Designing an antibody against the U-box domain of Arabidopsis U-box protein 26

The target is the U-box domain of U-box domain-containing protein 26 from Arabidopsis thaliana. The site consists mostly of loops beside a helix, and the binder is an antibody Fv.

Target sequence: QIPYHFRCPISLDLMSDPVTISTGQTYDRTSIDSWIAMGNTTCPVTRVALSDFTLIPNHTLRRLIQEWCVANRSN

Starting design: VH: QVQLVQSGAEVKKPGASVKVSCKASGYNSNIGDINWVRQAPGQGLEWMGLITFEVGNTNYAQKVQGRVTMTADTSTSTAYMDLRSLRSDDTAVYYCARTDYPIGYYVMSVWGQGTTVTVSS VL: DIVMTQTPLSLSVTPGQPASISCKSSQSLVIRGGYSDLYWYLQKPGQPPQLLIYKASNRFSGVPDRFSGSGSGTDFTLKISRVEAEDVGIYYCMQDLHNTATFGQGTKVEIK

Numbering is sequential along each chain and follows no antibody scheme. All structures and binding effects described here are computed predictions, not experimental results.

At the start, the third heavy-chain loop lies against target Trp35 and Pro44, both chains meet target Arg47, and the first light-chain loop covers target Gly39. Each mutant is built on and compared with the current lead, initially the starting design, and its substitutions carry forward only if it takes the lead.

1. The first mutant has methionine in place of heavy-chain Tyr101, which contacts target Ile10, Trp35 and Pro44, and leucine in place of heavy-chain Pro102, which grazes Ile10. The ranking is essentially unchanged, so neither is kept. Methionine meets target Pro9, Ile10, Pro44 and Val45, while leucine stays peripheral. The new nonpolar contacts may offset the hydrogen bonds that heavy-chain Tyr106 loses.

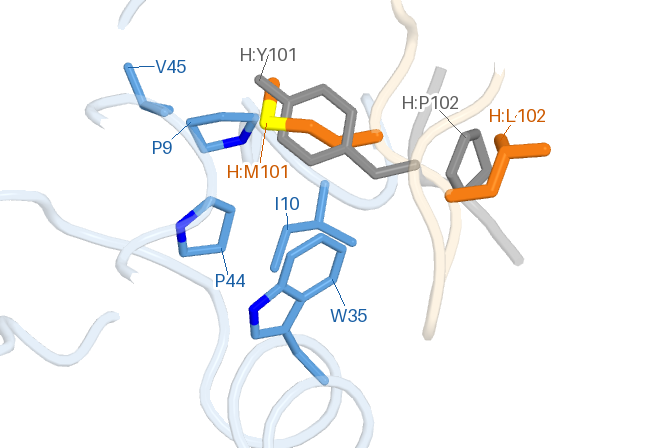
Methionine and leucine in place of heavy-chain Tyr101 and Pro102, with old side chains gray, new ones orange, and target residues including Ile10, Trp35 and Pro44 blue. In every panel, a dashed line is a polar contact in that particular model; only those that persist from model to model count as bonds in the text.

2. Aspartate goes in place of heavy-chain Thr99, which grazes target Arg47, and tryptophan in place of light-chain Arg32, which hydrogen-bonds to the target's Ile36 backbone and contacts Gly39, Thr41 and Phe53. The modelled interface deteriorates sharply. Aspartate forms a salt bridge with Arg47, but tryptophan loses the backbone bond and Phe53. Those losses, or the cost of burying a new charge, may outweigh the gain.

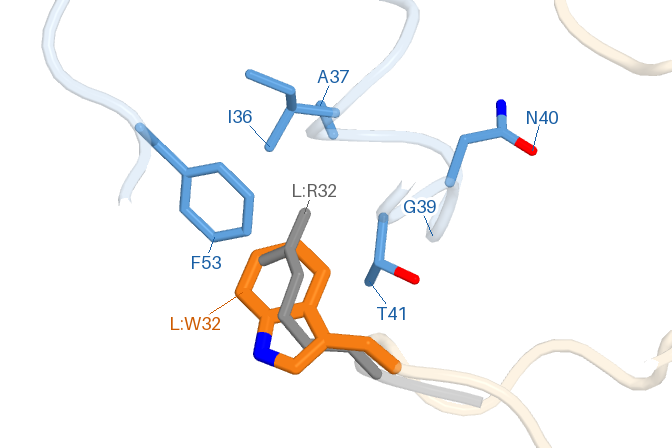
Tryptophan in place of light-chain Arg32, with target Ile36, Gly39, Thr41 and Phe53.

3. This mutant puts arginine in place of heavy-chain Tyr101, beside target Ile10 and Trp35, and tyrosine in place of light-chain Arg32, the partner of target Ile36. It ranks worse. The new arginine bonds to the target backbone at Pro9 and Pro44 but leaves Ile10, while tyrosine retains only Gly39 and Thr41. A ring may again be a poor substitute for arginine's long reach and hydrogen-bonding tip.

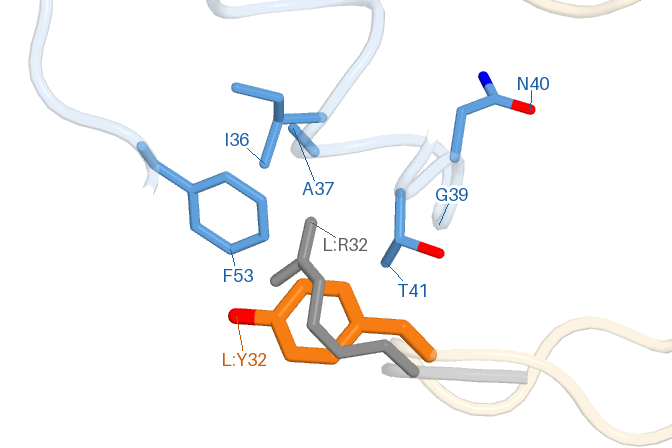
Tyrosine in place of light-chain Arg32, with target Ile36, Gly39, Thr41 and Phe53.

4. The heavy chain receives glutamine in place of Leu50, tyrosine in place of Thr52 and glutamate in place of Tyr105. The first two original residues flank target Arg47, and the third rests against target Met38. The calculation strongly disfavors the mutant. No reliable binding geometry emerges, so contacts cannot explain the result, although crowding near Arg47 is plausible.

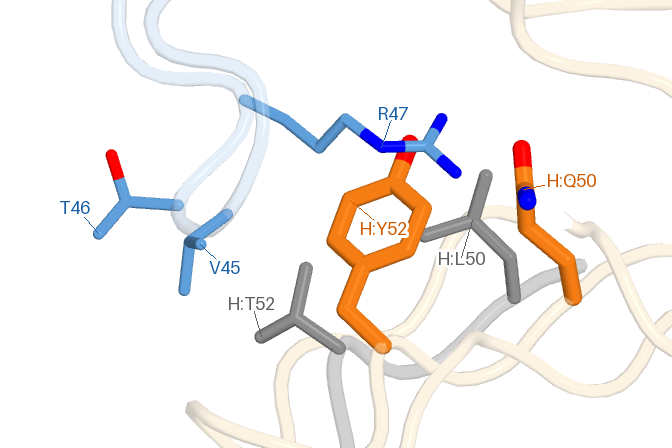
Tyrosine and glutamine in place of heavy-chain Thr52 and Leu50, with target Thr46 and Arg47.

5. Leucine stands in place of heavy-chain Tyr105, which contacts target Met38, and threonine in place of light-chain Ile31, which covers target Gly39. This is a poorer predicted binder. Leucine only brushes target Trp35, Met38 and Asn40, and threonine scarcely reaches Gly39. Looser packing at either position could be responsible.

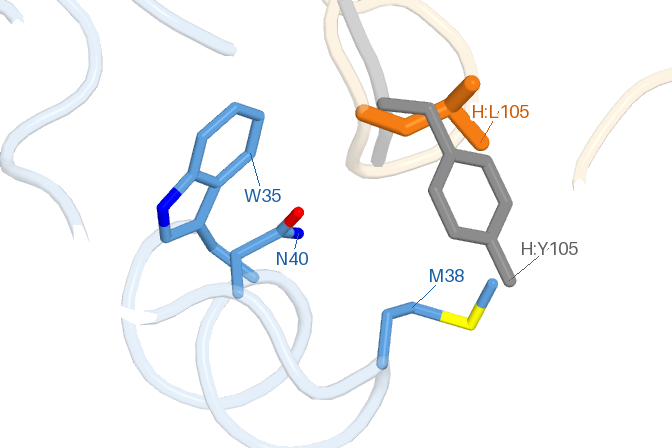
Leucine in place of heavy-chain Tyr105, with target Trp35, Met38 and Asn40.

6. Next come lysine in place of heavy-chain Tyr106 and threonine in place of light-chain Asn99. The tyrosine lies against target Trp35, Pro44 and Arg47 and hydrogen-bonds to Thr42 and the Cys43 backbone; the asparagine bonds to Arg47's side chain and backbone. The pair is expected to reduce affinity greatly. The complex cannot be placed with confidence, but a positive charge beside Arg47 and the loss of the ring are both plausible liabilities.

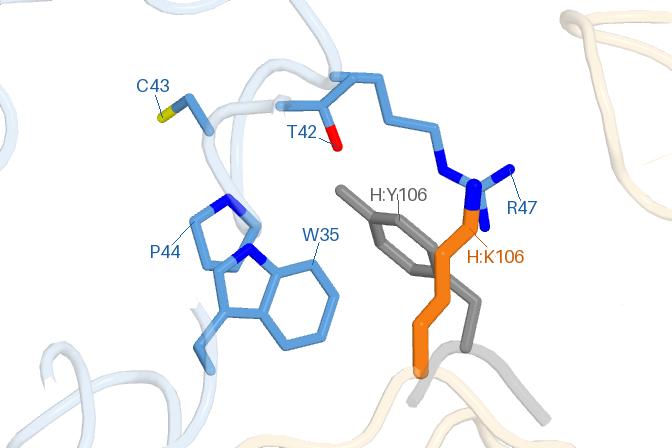
Lysine in place of heavy-chain Tyr106, with target Trp35, Thr42, Pro44 and Arg47.

7. The heavy chain takes valine in place of Pro102, which grazes target Ile10, and threonine in place of Tyr105, which contacts target Met38. The modelled interface improves, and this mutant becomes the current lead. Valine settles against target Leu12, whereas threonine only skims Trp35 and Asn40. The new hydrophobic contact is a reasonable explanation, though neither substitution is tested alone.

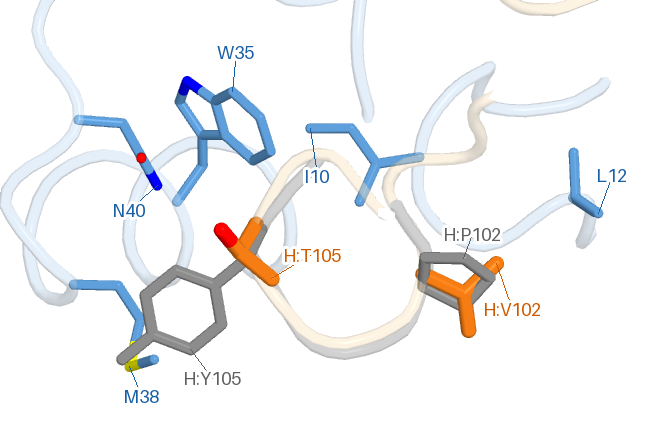
Threonine and valine in place of heavy-chain Tyr105 and Pro102, with target Leu12, Trp35 and Met38.

8. Serine goes in place of heavy-chain Asn57, which hydrogen-bonds to the target's Thr46 backbone, and valine in place of light-chain Tyr54, a framework residue grazing target Met38. The mutant ranks far worse. Neither new residue keeps a stable contact, and heavy-chain Thr52 loses Thr46 as well. Serine may be too short to reach the backbone, although the framework change could also matter.

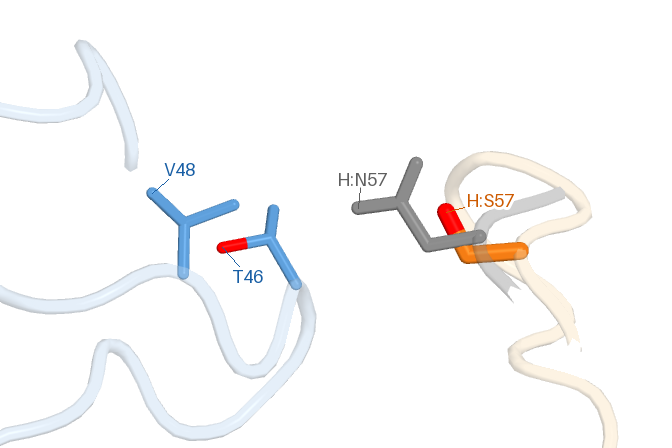
Serine in place of heavy-chain Asn57, with target Thr46 and Val48.

9. This mutant has isoleucine in place of heavy-chain Val55, methionine in place of light-chain Arg32 and valine in place of light-chain Lys55. In the current lead, these respectively touch target Thr46, bond to the Ile36 backbone, and bond to Asn40 and the Met38 backbone. It is a much poorer predicted binder. Its geometry is uncertain, but neither new light-chain side chain can supply the former hydrogen bonds, which may contribute.

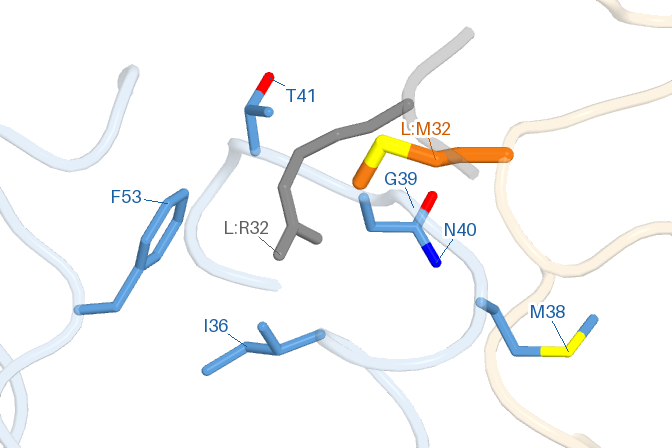
Methionine in place of light-chain Arg32, with target Ile36, Gly39, Thr41 and Phe53.

10. Tyrosine returns in place of heavy-chain Thr105, which skims target Trp35 and Asn40, alongside histidine in place of heavy-chain Tyr106, which bonds to the target loop from Thr42 to Pro44. The modelled interface deteriorates greatly. The restored tyrosine only grazes Trp35. Histidine keeps target Trp35 and Arg47 but makes none of the loop bonds, suggesting that an aromatic ring needs tyrosine's reach and hydroxyl here.

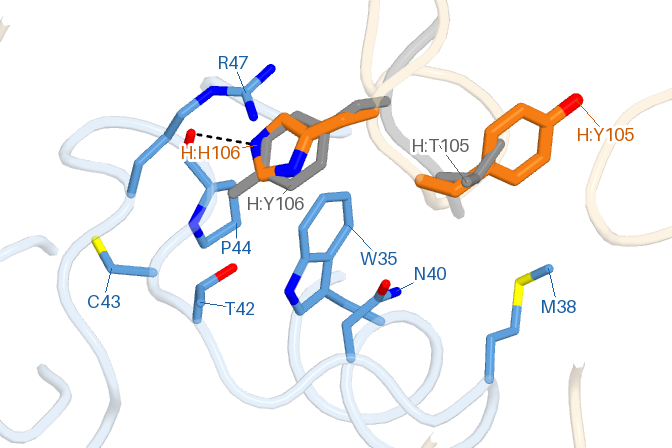
Histidine and tyrosine in place of heavy-chain Tyr106 and Thr105, with target Trp35, Thr42 and Arg47.

11. The substitutions are asparagine in place of heavy-chain Val55, isoleucine in place of heavy-chain Tyr106 and glutamine in place of light-chain Arg32. The originals engage target Thr46, the Thr42 loop and Ile36, respectively. The combination is strongly disfavored by the calculation. No dependable arrangement is found, perhaps because hydrogen-bonding residues on both chains change at once.

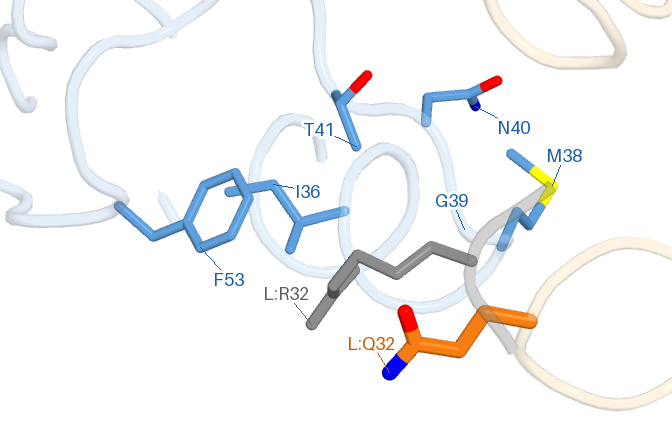
Glutamine in place of light-chain Arg32, with target Ile36, Gly39, Thr41 and Phe53.

12. The heavy chain receives tryptophan in place of Tyr27, methionine in place of Tyr101 and tyrosine in place of Gly104. The first original residue bonds to target Arg7, the second lies among Pro9, Ile10, Trp35, Pro44 and Val45, and the glycine's backbone bonds to Asn40. The mutant ranks better and becomes the current lead. The new tyrosine keeps that backbone bond and spreads across target Ile10, Ser31, Ser34, Trp35 and Met38. Tryptophan covers target Arg7 and Leu12, and methionine retains Ile10, Trp35 and Pro44. Filling the space beside the helix plausibly outweighs the hydrogen bonds lost, including those to Arg7, but no substitution can be credited alone.

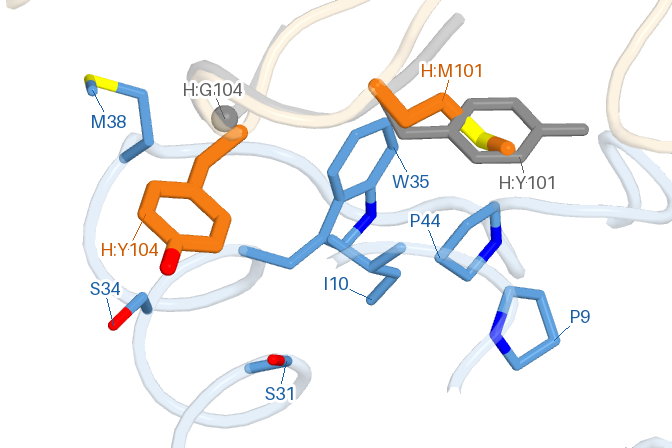
Methionine and tyrosine in place of heavy-chain Tyr101 and Gly104, with target Ile10, Ser34, Trp35 and Pro44.

13. Here the heavy chain has tyrosine in place of Trp27, arginine in place of Val55 and phenylalanine in place of Ile103. The originals respectively cover target Arg7 and Leu12, touch Thr46 and graze Met38. Affinity is expected to fall steeply. Arginine adds a bond to the target's Thr23 backbone and phenylalanine stays marginal, but tyrosine hardly reaches Arg7, and heavy-chain Ile31 loses target Tyr4 and Pro9. That edge of the interface seems to loosen.

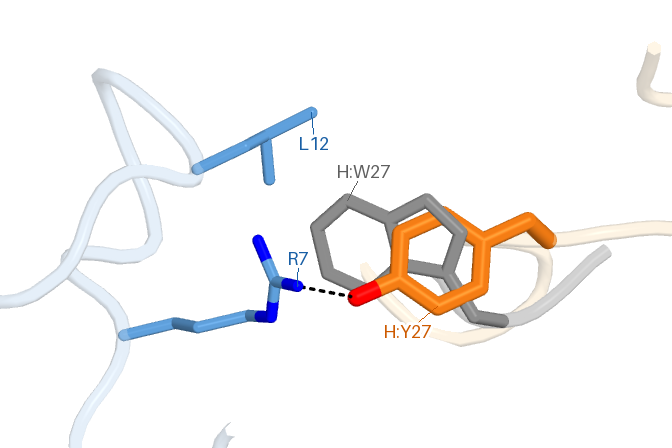
Tyrosine in place of heavy-chain Trp27, with target Arg7 and Leu12.

14. Arginine goes in place of heavy-chain Asp33, the salt-bridge partner of target Arg47, and glycine in place of light-chain Arg32, which bonds to target Ile36. The mutant ranks far worse. There is no trustworthy structure to inspect, but the charge reversal probably repels Arg47, and glycine has no side chain to reach Ile36 or Phe53.

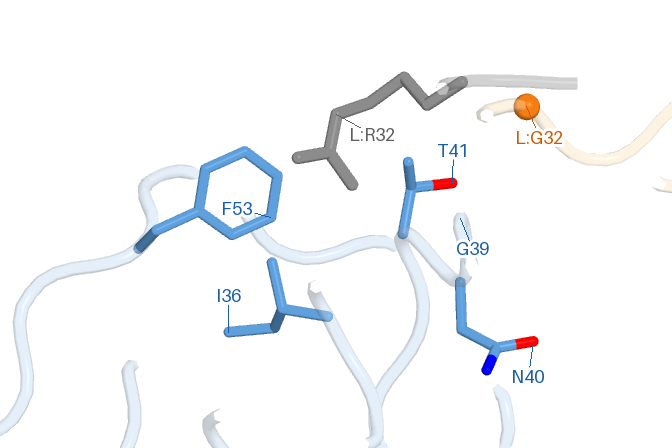
Glycine in place of light-chain Arg32, with target Ile36, Gly39, Thr41 and Phe53.

15. The heavy chain takes leucine in place of Thr52, tryptophan in place of Val102 and methionine in place of Ile103. Threonine contacts target Thr46 and Arg47, valine contacts Ser11 and Leu12, and isoleucine brushes Met38. The calculation heavily disfavors this set. Leucine and methionine preserve their predecessors' contacts, but the new tryptophan finds no lasting partner, and heavy-chain Trp27 loses target Arg7 and Leu12. The large ring may not fit where valine sits.

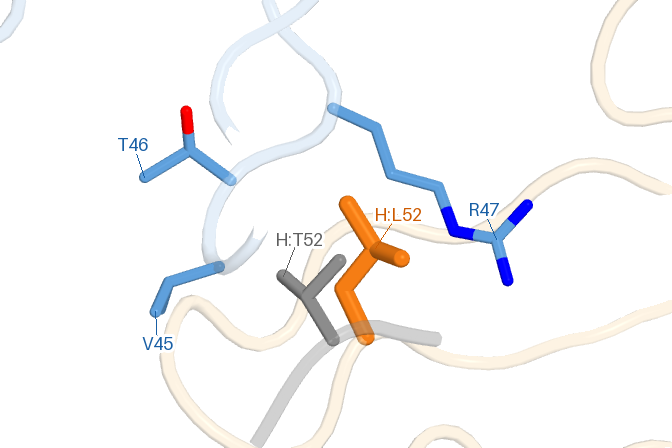
Leucine in place of heavy-chain Thr52, with target Val45, Thr46 and Arg47.

16. This mutant carries proline in place of heavy-chain Tyr104, glycine in place of heavy-chain Tyr106 and tyrosine in place of light-chain Asn99. Both original tyrosines contact target Trp35, and the asparagine bonds to target Arg47. A far poorer predicted binder results. Its placement is unresolved, though removing both rings probably strips much of the central packing.

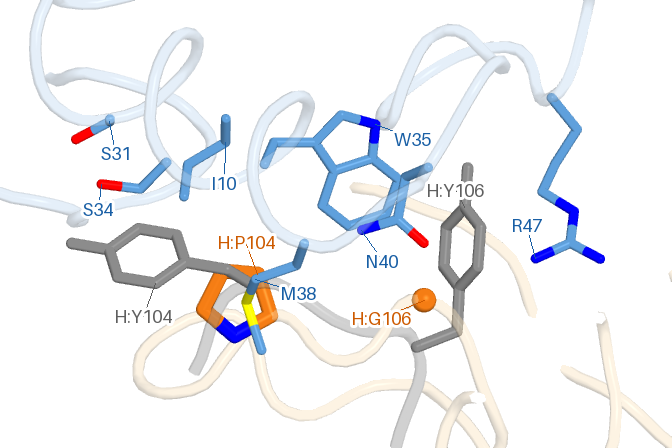
Proline and glycine in place of heavy-chain Tyr104 and Tyr106, with target Trp35, Met38 and Arg47.

17. Tyrosine stands in place of heavy-chain Thr52, beside target Thr46 and Arg47, and methionine in place of heavy-chain Asn57, which bonds to the Thr46 backbone. The modelled interface deteriorates severely. Tyrosine keeps only Arg47, methionine makes no consistent contact, and packing against target Pro9 and Leu12 also thins. Bulkier residues here may shift the antibody while giving up the backbone bond.

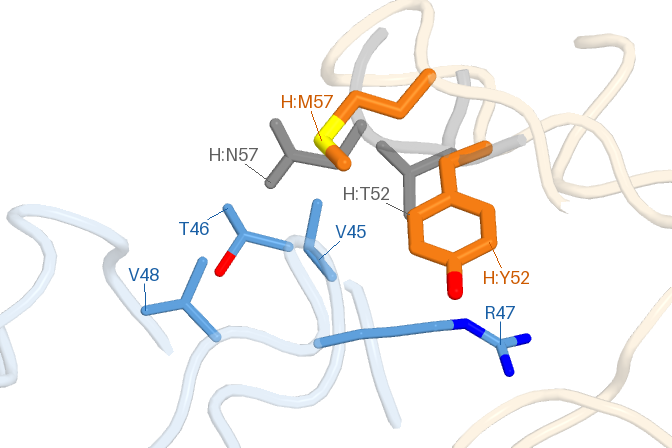
Tyrosine and methionine in place of heavy-chain Thr52 and Asn57, with target Thr46 and Arg47.

18. The heavy chain has glutamate in place of Thr99, which grazes target Arg47, and proline in place of both Val102 and Tyr104, which cover target Leu12 and the Trp35 helix, respectively. These substitutions are expected to reduce affinity greatly. Glutamate finds no stable partner, the prolines only skim the target, and heavy-chain Met101 loses target Trp35 and Pro44. Lost side-chain surface and a constrained loop backbone may both contribute.

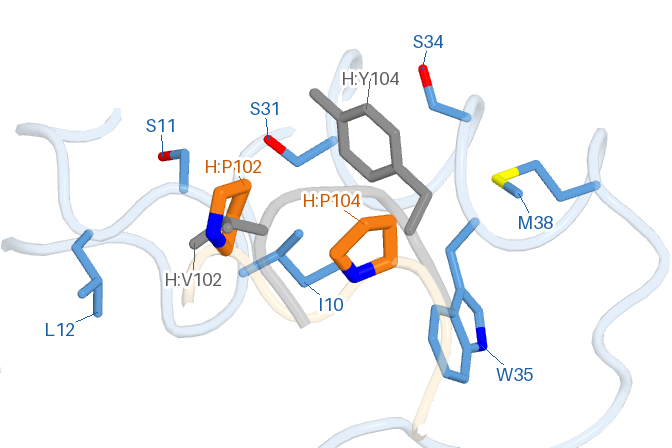
Prolines in place of heavy-chain Tyr104 and Val102, with target Ile10, Leu12, Trp35 and Met38.

The best design overall is mutant 12, which ranks far better than the start and has a confidently predicted interface. It carries heavy-chain Val102 and Thr105 from mutant 7, together with heavy-chain Trp27, Met101 and Tyr104. The light chain is unchanged.

Final design: VH: QVQLVQSGAEVKKPGASVKVSCKASGWNSNIGDINWVRQAPGQGLEWMGLITFEVGNTNYAQKVQGRVTMTADTSTSTAYMDLRSLRSDDTAVYYCARTDMVIYTYVMSVWGQGTTVTVSS VL: DIVMTQTPLSLSVTPGQPASISCKSSQSLVIRGGYSDLYWYLQKPGQPPQLLIYKASNRFSGVPDRFSGSGSGTDFTLKISRVEAEDVGIYYCMQDLHNTATFGQGTKVEIK

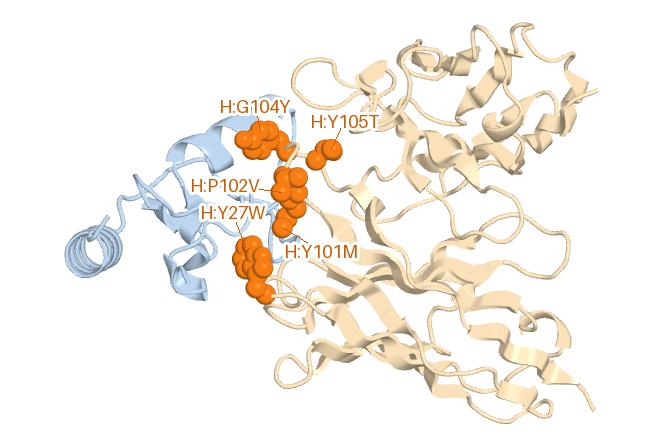
The final complex, with the target pale blue, the binder pale orange and side chains that differ from the start as orange spheres.

The predictions favor broad aromatic and hydrophobic coverage around target Trp35. Heavy-chain Tyr104 lies along the helix, Met101 provides nonpolar packing, and Tyr106 combines a ring with hydrogen bonds to the neighboring target loop. Near target Leu12, they favor a compact hydrophobic residue at heavy-chain 102 and a broad ring at heavy-chain 27.

They also favor keeping the polar anchors. Target Arg47 is met by the negative charge of heavy-chain Asp33 and the amide of light-chain Asn99. The target backbone is held at Thr46 by heavy-chain Asn57, with small heavy-chain Thr52 and Val55 alongside, and at Ile36 by the long side chain of light-chain Arg32.

Every mutant that replaces heavy-chain Tyr106, heavy-chain Asn57 or light-chain Arg32 is disfavored. So are those with positive charge at heavy-chain 33, added bulk at heavy-chain 52, tryptophan at heavy-chain 102 or proline at heavy-chain 104. Because the substitutions always come in groups, these preferences are inferences, but together they point toward adding close packing while preserving the anchors around Arg47 and the target backbone.